Editing a minibinder against a Brachionus peptidase C51 domain protein

The binder covered a largely polar surface on a peptidase C51 domain-containing protein from Brachionus. Short helices on this surface presented a lysine and an arginine, while neighbouring loops offered serines, asparagines, exposed backbone, a tyrosine and a tryptophan. All structures and outcomes described here were computed predictions, and none was checked by experiment.

Target sequence: MKFLPILAIVLIVHYSDAGTLSCSSSSSSAASRYYCTPADNTSTSACSQCAAGVKYWCPTNPLLSTRSWKKGIKVLDNCNSIPRYTAIATFPNGGYSGHAAVFISCSGTSIQVYDQWNGKTWGSRNIWNTAGSISNNPNYFYTVIV

Starting binder, a minibinder of 77 residues: SSPRARRSFRRMEREVRRLIRRLRRAERAGSRAGRRLADALVDAIEVPLQNADHRFEGDPELQRELARLKSEHTAAM

This is the structural model for those sequences.
Amino acid sequence: MKFLPILAIVLIVHYSDAGTLSCSSSSSSAASRYYCTPADNTSTSACSQCAAGVKYWCPTNPLLSTRSWKKGIKVLDNCNSIPRYTAIATFPNGGYSGHAAVFISCSGTSIQVYDQWNGKTWGSRNIWNTAGSISNNPNYFYTVIV
Amino acid sequence: SSPRARRSFRRMEREVRRLIRRLRRAERAGSRAGRRLADALVDAIEVPLQNADHRFEGDPELQRELARLKSEHTAAM
């Protein structure tokens, strides 16, 4: 029977794409304010976090702590293959810490995203500074696996 | 880095390490309540860490210390 090789190929392709956290396209047309789920809406400081915005726009069922986030593929090495509205984040030691955003596009060493933090409401920006801190250096960004 | 920046960083550092100790205890508890607490603590610890990343932008000494603190956080997960 020749079905097992075909089925295995289908399963491998499906598993390769499974788990990548995707985001609502509404994130790029939203009003400039902070976005967070009720779980993160305990203070302005919590709600203004970058990961709070990503959890809001890139929801999971059940809702997940960033403790569940796993490092995916490197954004700058995969500009042509990462879909618009994919969650991206930094994983300095294999676990999430630092920054998170919604991916729009990249070219050269510049990544266009939507993000927020305490001091910047949800909106577009480019992450371009290869000499910058982790939140501003495009080399530190990977897709998020859940 | 200035004395004021270093003092601010050390205050944040103490707060974060206190929360990391709570995270480690929640992880060791092994209960459903402990896991729920650990999930919440992981996200709560990121608040001061993410604020510090932006606050100490352009300070490479404090950014290196911040990177070590982030490593302590991820190791405790």

The binder's second helix made most of the contacts, running from the target's Arg67 past Gln49 and Tyr96 to Ser135, with the first and third helices also reaching the surface. Each variant was built from the best design so far and compared with it.

The first variant carried A44E, at a second-helix alanine with no steady target contact. The modelled interaction got weaker, and the edit was dropped. Glutamate found no partner either, and the binder's Val47 lost its packing against the target's Ser45, though the contacts did not show why.

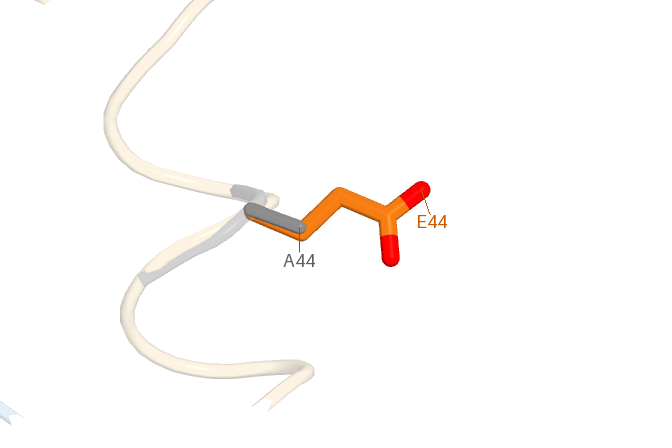
A44E, with the old side chain gray and the new one orange; target residues, blue in the close-ups, are too distant to appear here. Each close-up shows one of several predicted models, with close polar atoms joined by dashes; the discussion ignores those that don't recur across predictions.

Q50L replaced a glutamine in the middle of that helix, which rested against the target's Gln49 and Cys50 and hydrogen bonded to Tyr96 and the Cys50 backbone. This weakened the modelled interaction greatly, and the binder could no longer be placed reliably. Leucine is similar in size but lacks the amide, so the site probably called for those hydrogen bonds.

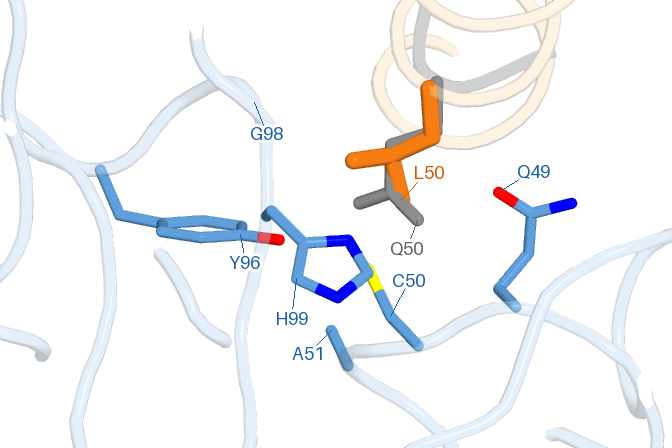
Q50L laid onto the earlier design's pose, near the target's Gln49, Cys50 and Tyr96.

Q50M, D53Q and E57D came together. Besides the same glutamine, they changed Asp53, hydrogen bonded to the target's Ser135, and the loop residue Glu57, bonded to Ser133 and Asn136. The modelled interaction was far weaker, with no dependable pose. Methionine also lacks an amide, but the loss could not be assigned to one edit.

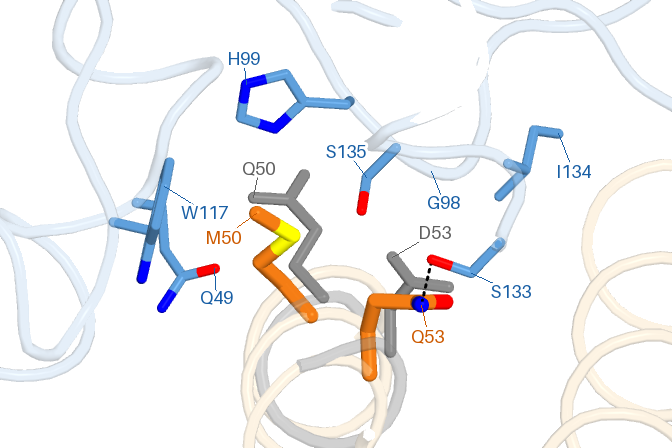
Q50M and D53Q, with the target's Gln49, Trp117 and Ser135.

R35E reversed a charge early in the second helix, where the arginine only grazed the target's Arg67. The modelled interaction became much stronger, making this the best design so far. Glu35 formed a salt bridge with Arg67, joining the binder's Glu27 and Asp39. The edit probably helped by both removing a repulsion and adding an attraction.

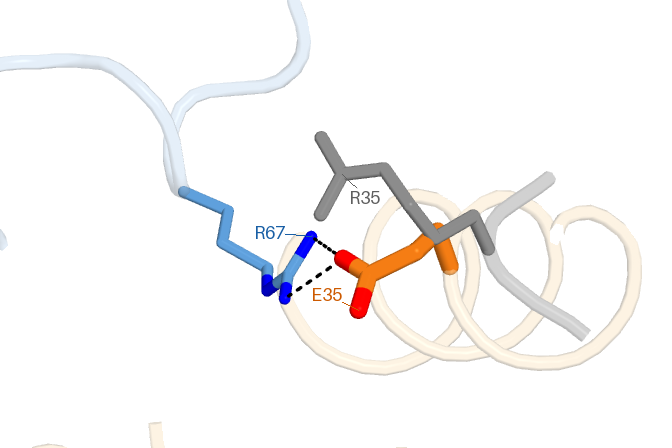
R35E beside the target's Arg67.

The next variant combined D43A, Q50S and T74H. Asp43 had formed a salt bridge with the target's Lys55 and hydrogen bonds with Ser65 and Thr66, Gln50 had lain against Gln49 and Cys50, and Thr74 in the third helix had rested on Gly95. The result was a much weaker modelled interaction and an uncertain placement. Alanine cannot replace the aspartate's polar bonds and serine has less reach than glutamine, though neither effect was isolated.

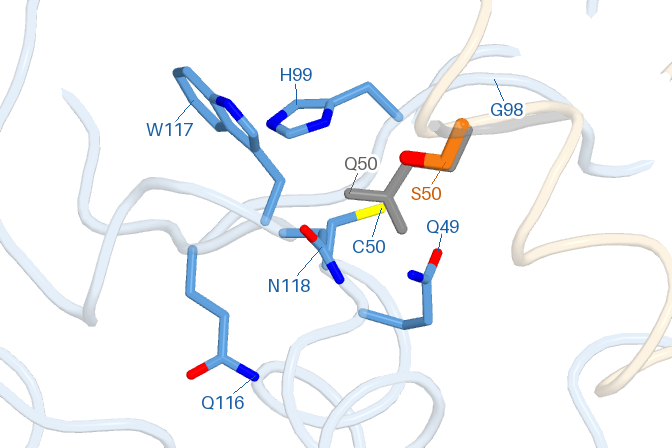
Q50S among the target's Gln49, Cys50 and Trp117.

V47A trimmed a second-helix valine that leaned on the target's Gln49. The modelled interaction weakened sharply. Alanine still touched Gln49, but the binder's Gln50 and Asn51 both lost their contacts with it. The valine's branched bulk may have held Gln49 where those neighbours could reach it.

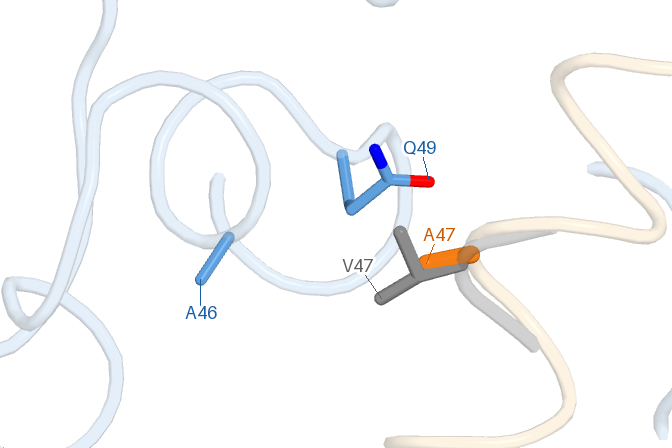
V47A near the target's Ala46 and Gln49.

A44E was tried again, now alongside Glu35, with the alanine still making no steady contact. Once more the modelled interaction got weaker. Glu44 remained unpartnered, although elsewhere the binder's Gln50, Asn51 and Lys70 picked up the target's Trp117, Asn118 and Ile134, respectively. These contacts did not explain the loss, and showed that added contacts need not mean a better design.

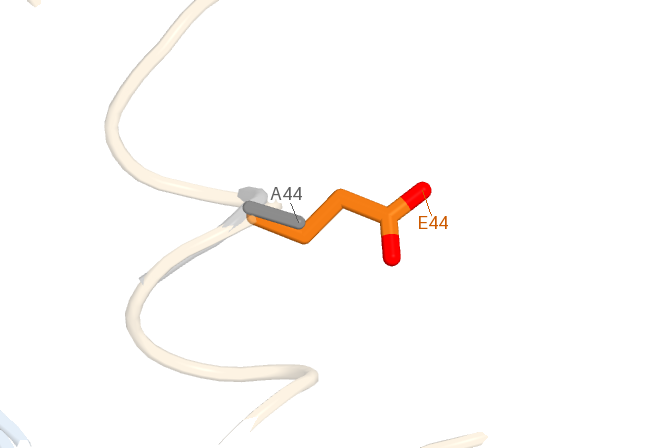
A44E, with no target residue near enough to draw.

N51D put a charge on the second-helix residue that hydrogen bonded to the target's Gln49. The modelled interaction was essentially unchanged, so Asn51 stayed. Aspartate gave up that bond and merely brushed Asn118, suggesting that the bond contributed little.

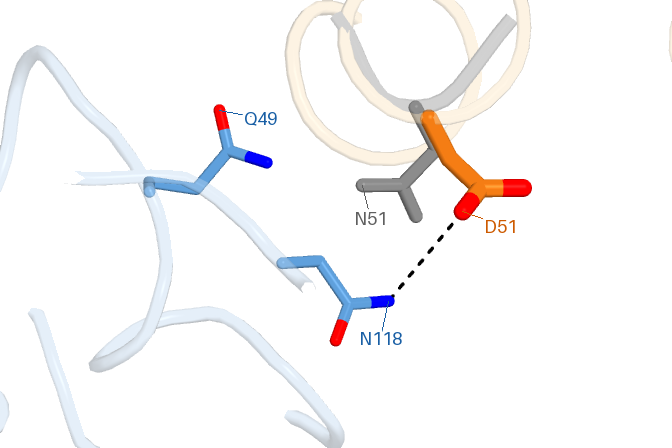
N51D with the target's Gln49 and Asn118.

E35I exchanged the glutamate paired with the target's Arg67 for a hydrophobic side chain. A large weakening of the modelled interaction followed. Isoleucine hardly reached Arg67 and could form no salt bridge. Removing the original positive charge therefore seemed insufficient, and the negative charge itself appeared to matter.

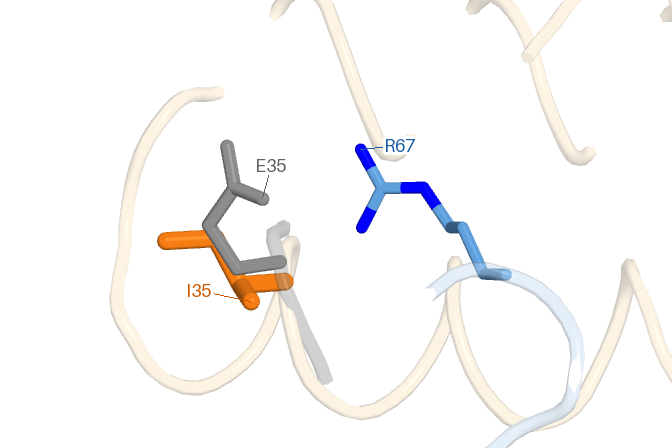
E35I beside the target's Arg67.

V47S, N51E and K70P altered two binder residues touching the target's Gln49 and a third-helix lysine lying against Ser97. Together they left the modelled interaction far weaker. Ser47 hydrogen bonded to Gln49, but Glu51 and Pro70 made no steady contact, and the binder's Asp43 lost hold of the target's Ser65. Lost bulk at position 47 would fit the alanine result, and proline tends to disrupt helices, so several causes were plausible.

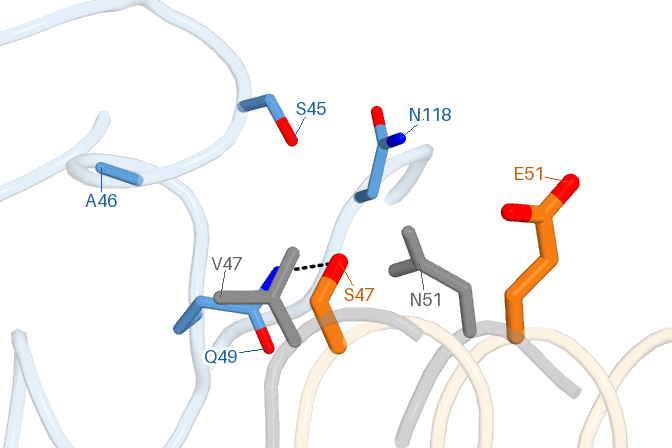
V47S and N51E near the target's Ser45, Gln49 and Asn118.

Another variant carried D43S, E46P and E57M. Asp43 had engaged the target's Lys55, Ser65 and Thr66, and Glu57 had bonded to Asn136. Glu46, in the second helix, had packed against Tyr96 and Ser97 and hydrogen bonded to Ser97 and the Gly98 backbone. The modelled interaction got much weaker, and no credible pose emerged. Losing these acids and putting proline inside the main contact helix could each have contributed.

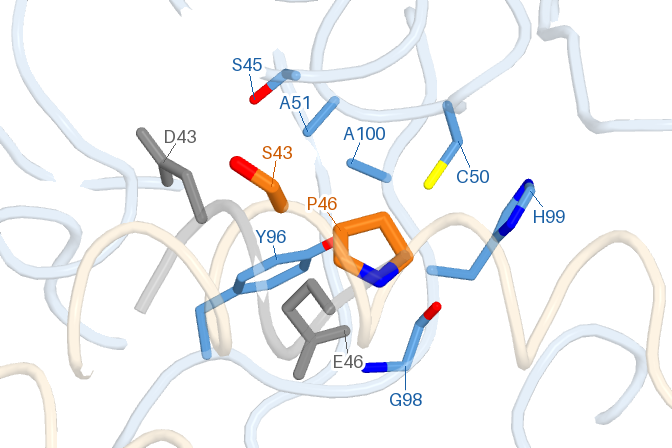
D43S and E46P laid onto the earlier design's pose, near the target's Ser45, Tyr96 and Gly98.

A38R, D53N and M77Q changed an alanine packed against the target's Arg67, the aspartate bonded to the side chain and backbone of Ser135, and the terminal methionine, which skimmed Tyr96. Here the modelled interaction fell away steeply, leaving the binder's position uncertain. A bulky positive residue beside Arg67 was a likely cause, but it was not tested alone.

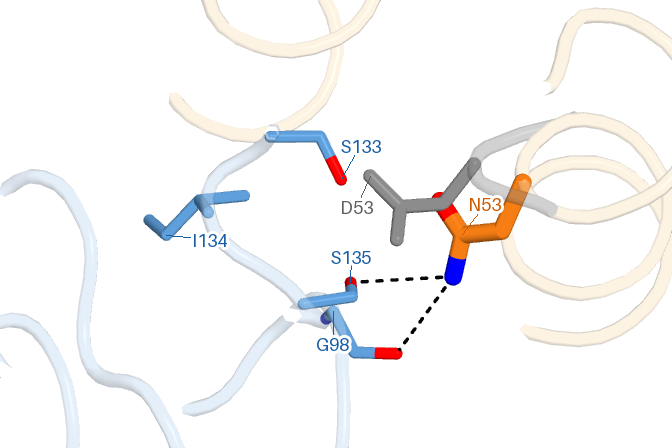
D53N facing the target's Ser133, Ile134 and Ser135.

D53V changed only the aspartate that hydrogen bonded to the target's Ser135. It made the modelled interaction much weaker. Valine scarcely touched Ser135, and new packing by the binder's Thr74 and Met77 on the target's Pro92 and Gly95 did not compensate. The loop's hydroxyl and backbone groups probably needed a polar partner.

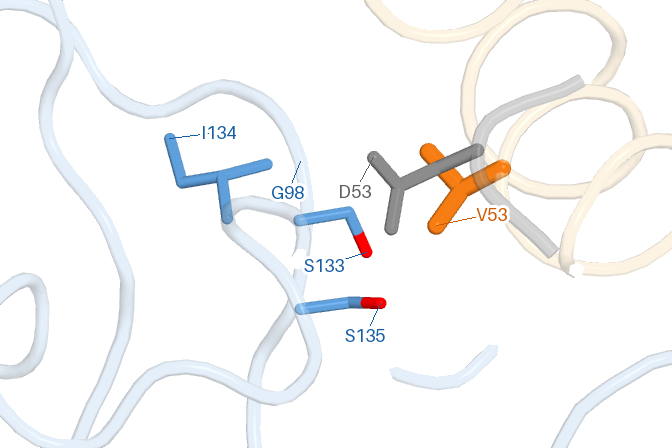
D53V facing the target's Ser133, Ile134 and Ser135.

Q50L returned, this time in the design with Glu35, where the glutamine still touched the target's Gln49 and bonded to the Cys50 backbone. The modelled interaction was again far weaker, without a reliable pose. The added salt bridge farther along the helix apparently could not make up for the missing amide.

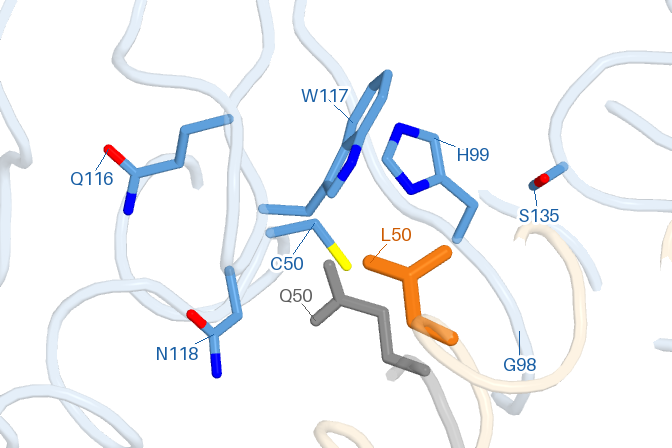
Q50L among the target's Cys50, Gly98 and Trp117.

E46M replaced the glutamate that lay on the target's Tyr96 and hydrogen bonded to Ser97 and the Gly98 backbone. The modelled interaction weakened substantially. Methionine packed against the same stretch of loop but made no hydrogen bonds, and the binder's Asp43 lost contact with the target's Ser65. Filling the space was seemingly no substitute for the carboxylate.

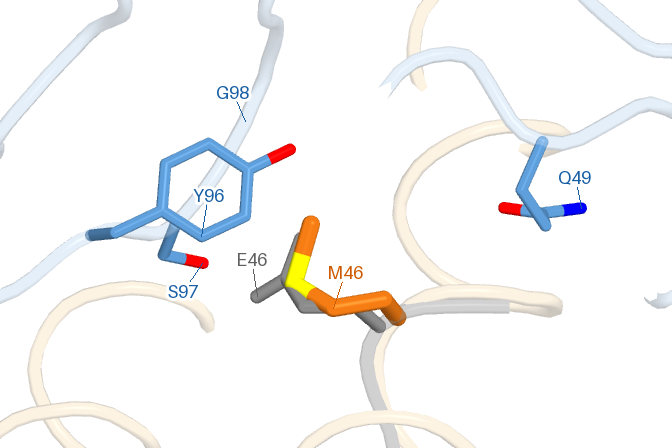
E46M against the target's Tyr96, Ser97 and Gly98.

S31T, D53E and K70R were all conservative edits. Ser31 sat in a binder loop without steady target contact, Asp53 bonded to the target's Ser135, and Lys70 rested on Ser97. The modelled interaction got stronger, and all three were carried forward. Thr31 still made no steady contact, but Glu53 hydrogen bonded to Ser133, Ser135 and the backbone of Ile134 and Ser135. Arg70 bonded to Ser97 and also packed against Pro92, Gly98 and Ile134, while the binder's Asp43 lost some contacts. Greater reach with unchanged charge may have helped, although no single edit could be credited.

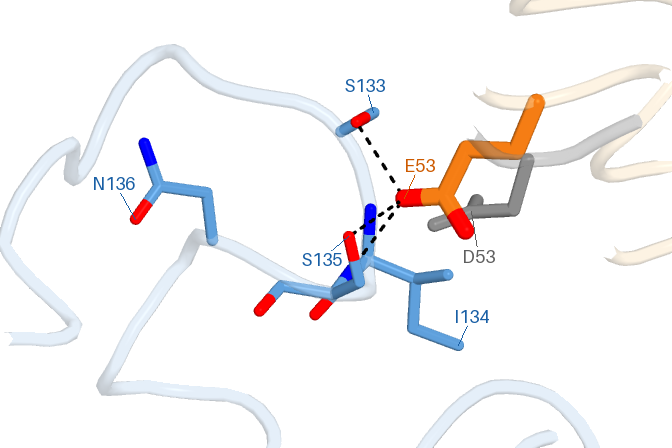
D53E with the target's loop from Ser133 to Asn136.

H73K lengthened a third-helix residue that had only a glancing contact with the target's Ser97. With it the modelled interaction grew stronger, giving a new best design so far. Lys73 hydrogen bonded to the backbone of the target's Tyr96, and the binder's Asp43 regained contacts with Ser65 and Thr66, though a few others were lost. The flexible lysine probably reached a carbonyl that histidine could not.

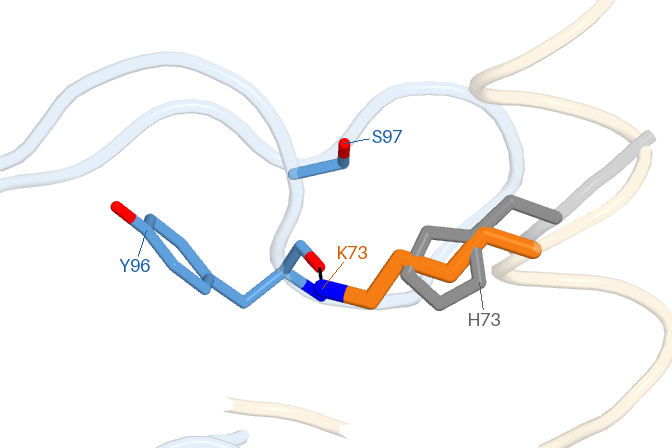
H73K beside the target's Tyr96 and Ser97.

E35D shortened the acid paired with the target's Arg67. The modelled interaction stayed about level, and Glu35 was retained. Aspartate kept the salt bridge, and its backbone also hydrogen bonded to Arg67. Considering arginine and isoleucine too, charge seemed to matter more than length here.

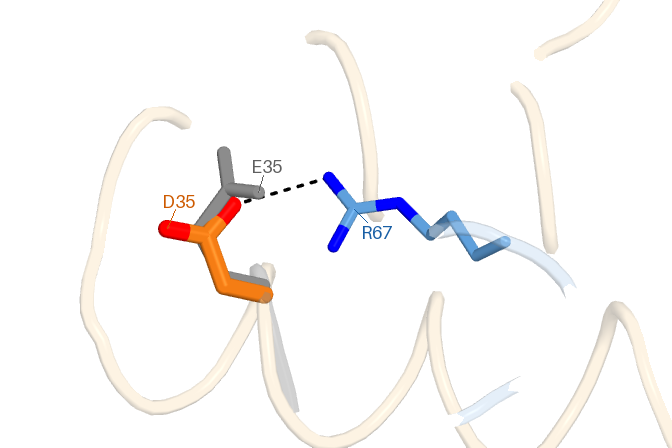
E35D beside the target's Arg67.

H54Y enlarged a second-helix histidine that packed against the target's Trp117. There was no appreciable change in the modelled interaction, and His54 stayed. Tyrosine made no steady target contact, suggesting that this ring packing added little.

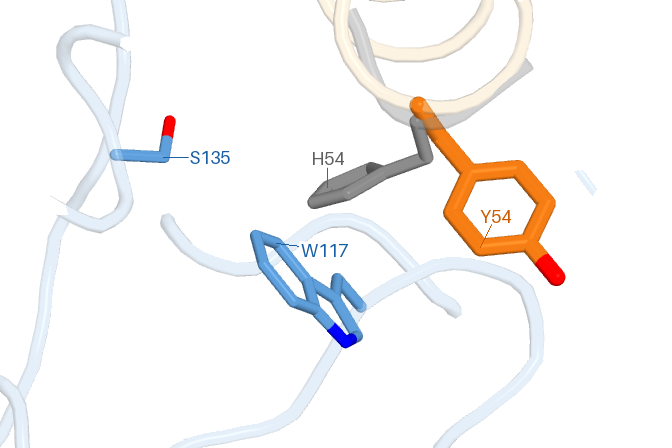
H54Y near the target's Trp117 and Ser135.

The best design overall carried S31T, R35E, D53E, K70R and H73K. Its modelled interaction was far stronger than that of the starting binder, and its interface was predicted with confidence.

Final sequence: SSPRARRSFRRMEREVRRLIRRLRRAERAGTRAGERLADALVDAIEVPLQNAEHRFEGDPELQRELARLRSEKTAAM

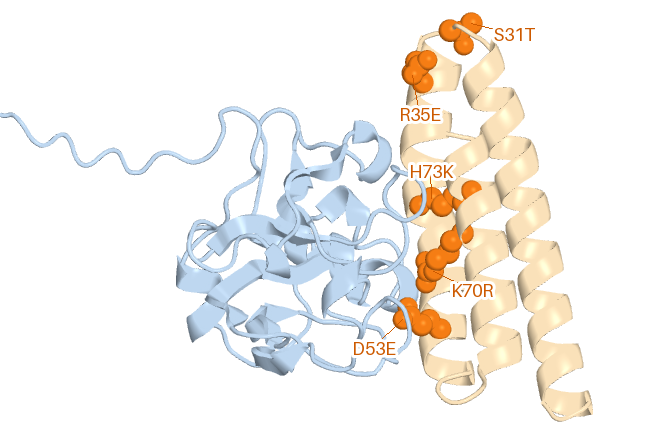
The final complex, with the target pale blue, the binder pale orange and the side chains that differ from the start as orange spheres.

For this target, the predictions favored a binder that matched charges and supplied hydrogen bonds. The target's Arg67 was best met by an acid of either length at binder position 35, alongside Glu27, Asp39 and the small Ala38. Asp43 paired with the target's Lys55 and Thr66, although it was never edited alone. In the middle of the second helix, the predictions favored a carboxylate at 46 for the target's Ser97 and Gly98, valine's bulk at 47 against Gln49, and glutamine at 50, which finally bonded to Tyr96 and Gly98. An acid at 53 suited the target's Ser135 loop, and long basic side chains at 70 and 73 suited Ser97 and the Tyr96 backbone, with Glu53 and Arg70 supported only as part of a group.

Binder positions 51 and 54 tolerated the single edits tried. The predictions argued against hydrophobic replacements at 35, 46, 50 and 53, a positive charge at 35, a smaller side chain at 47 and glutamate at 44, and, less directly, against proline in the contact helices.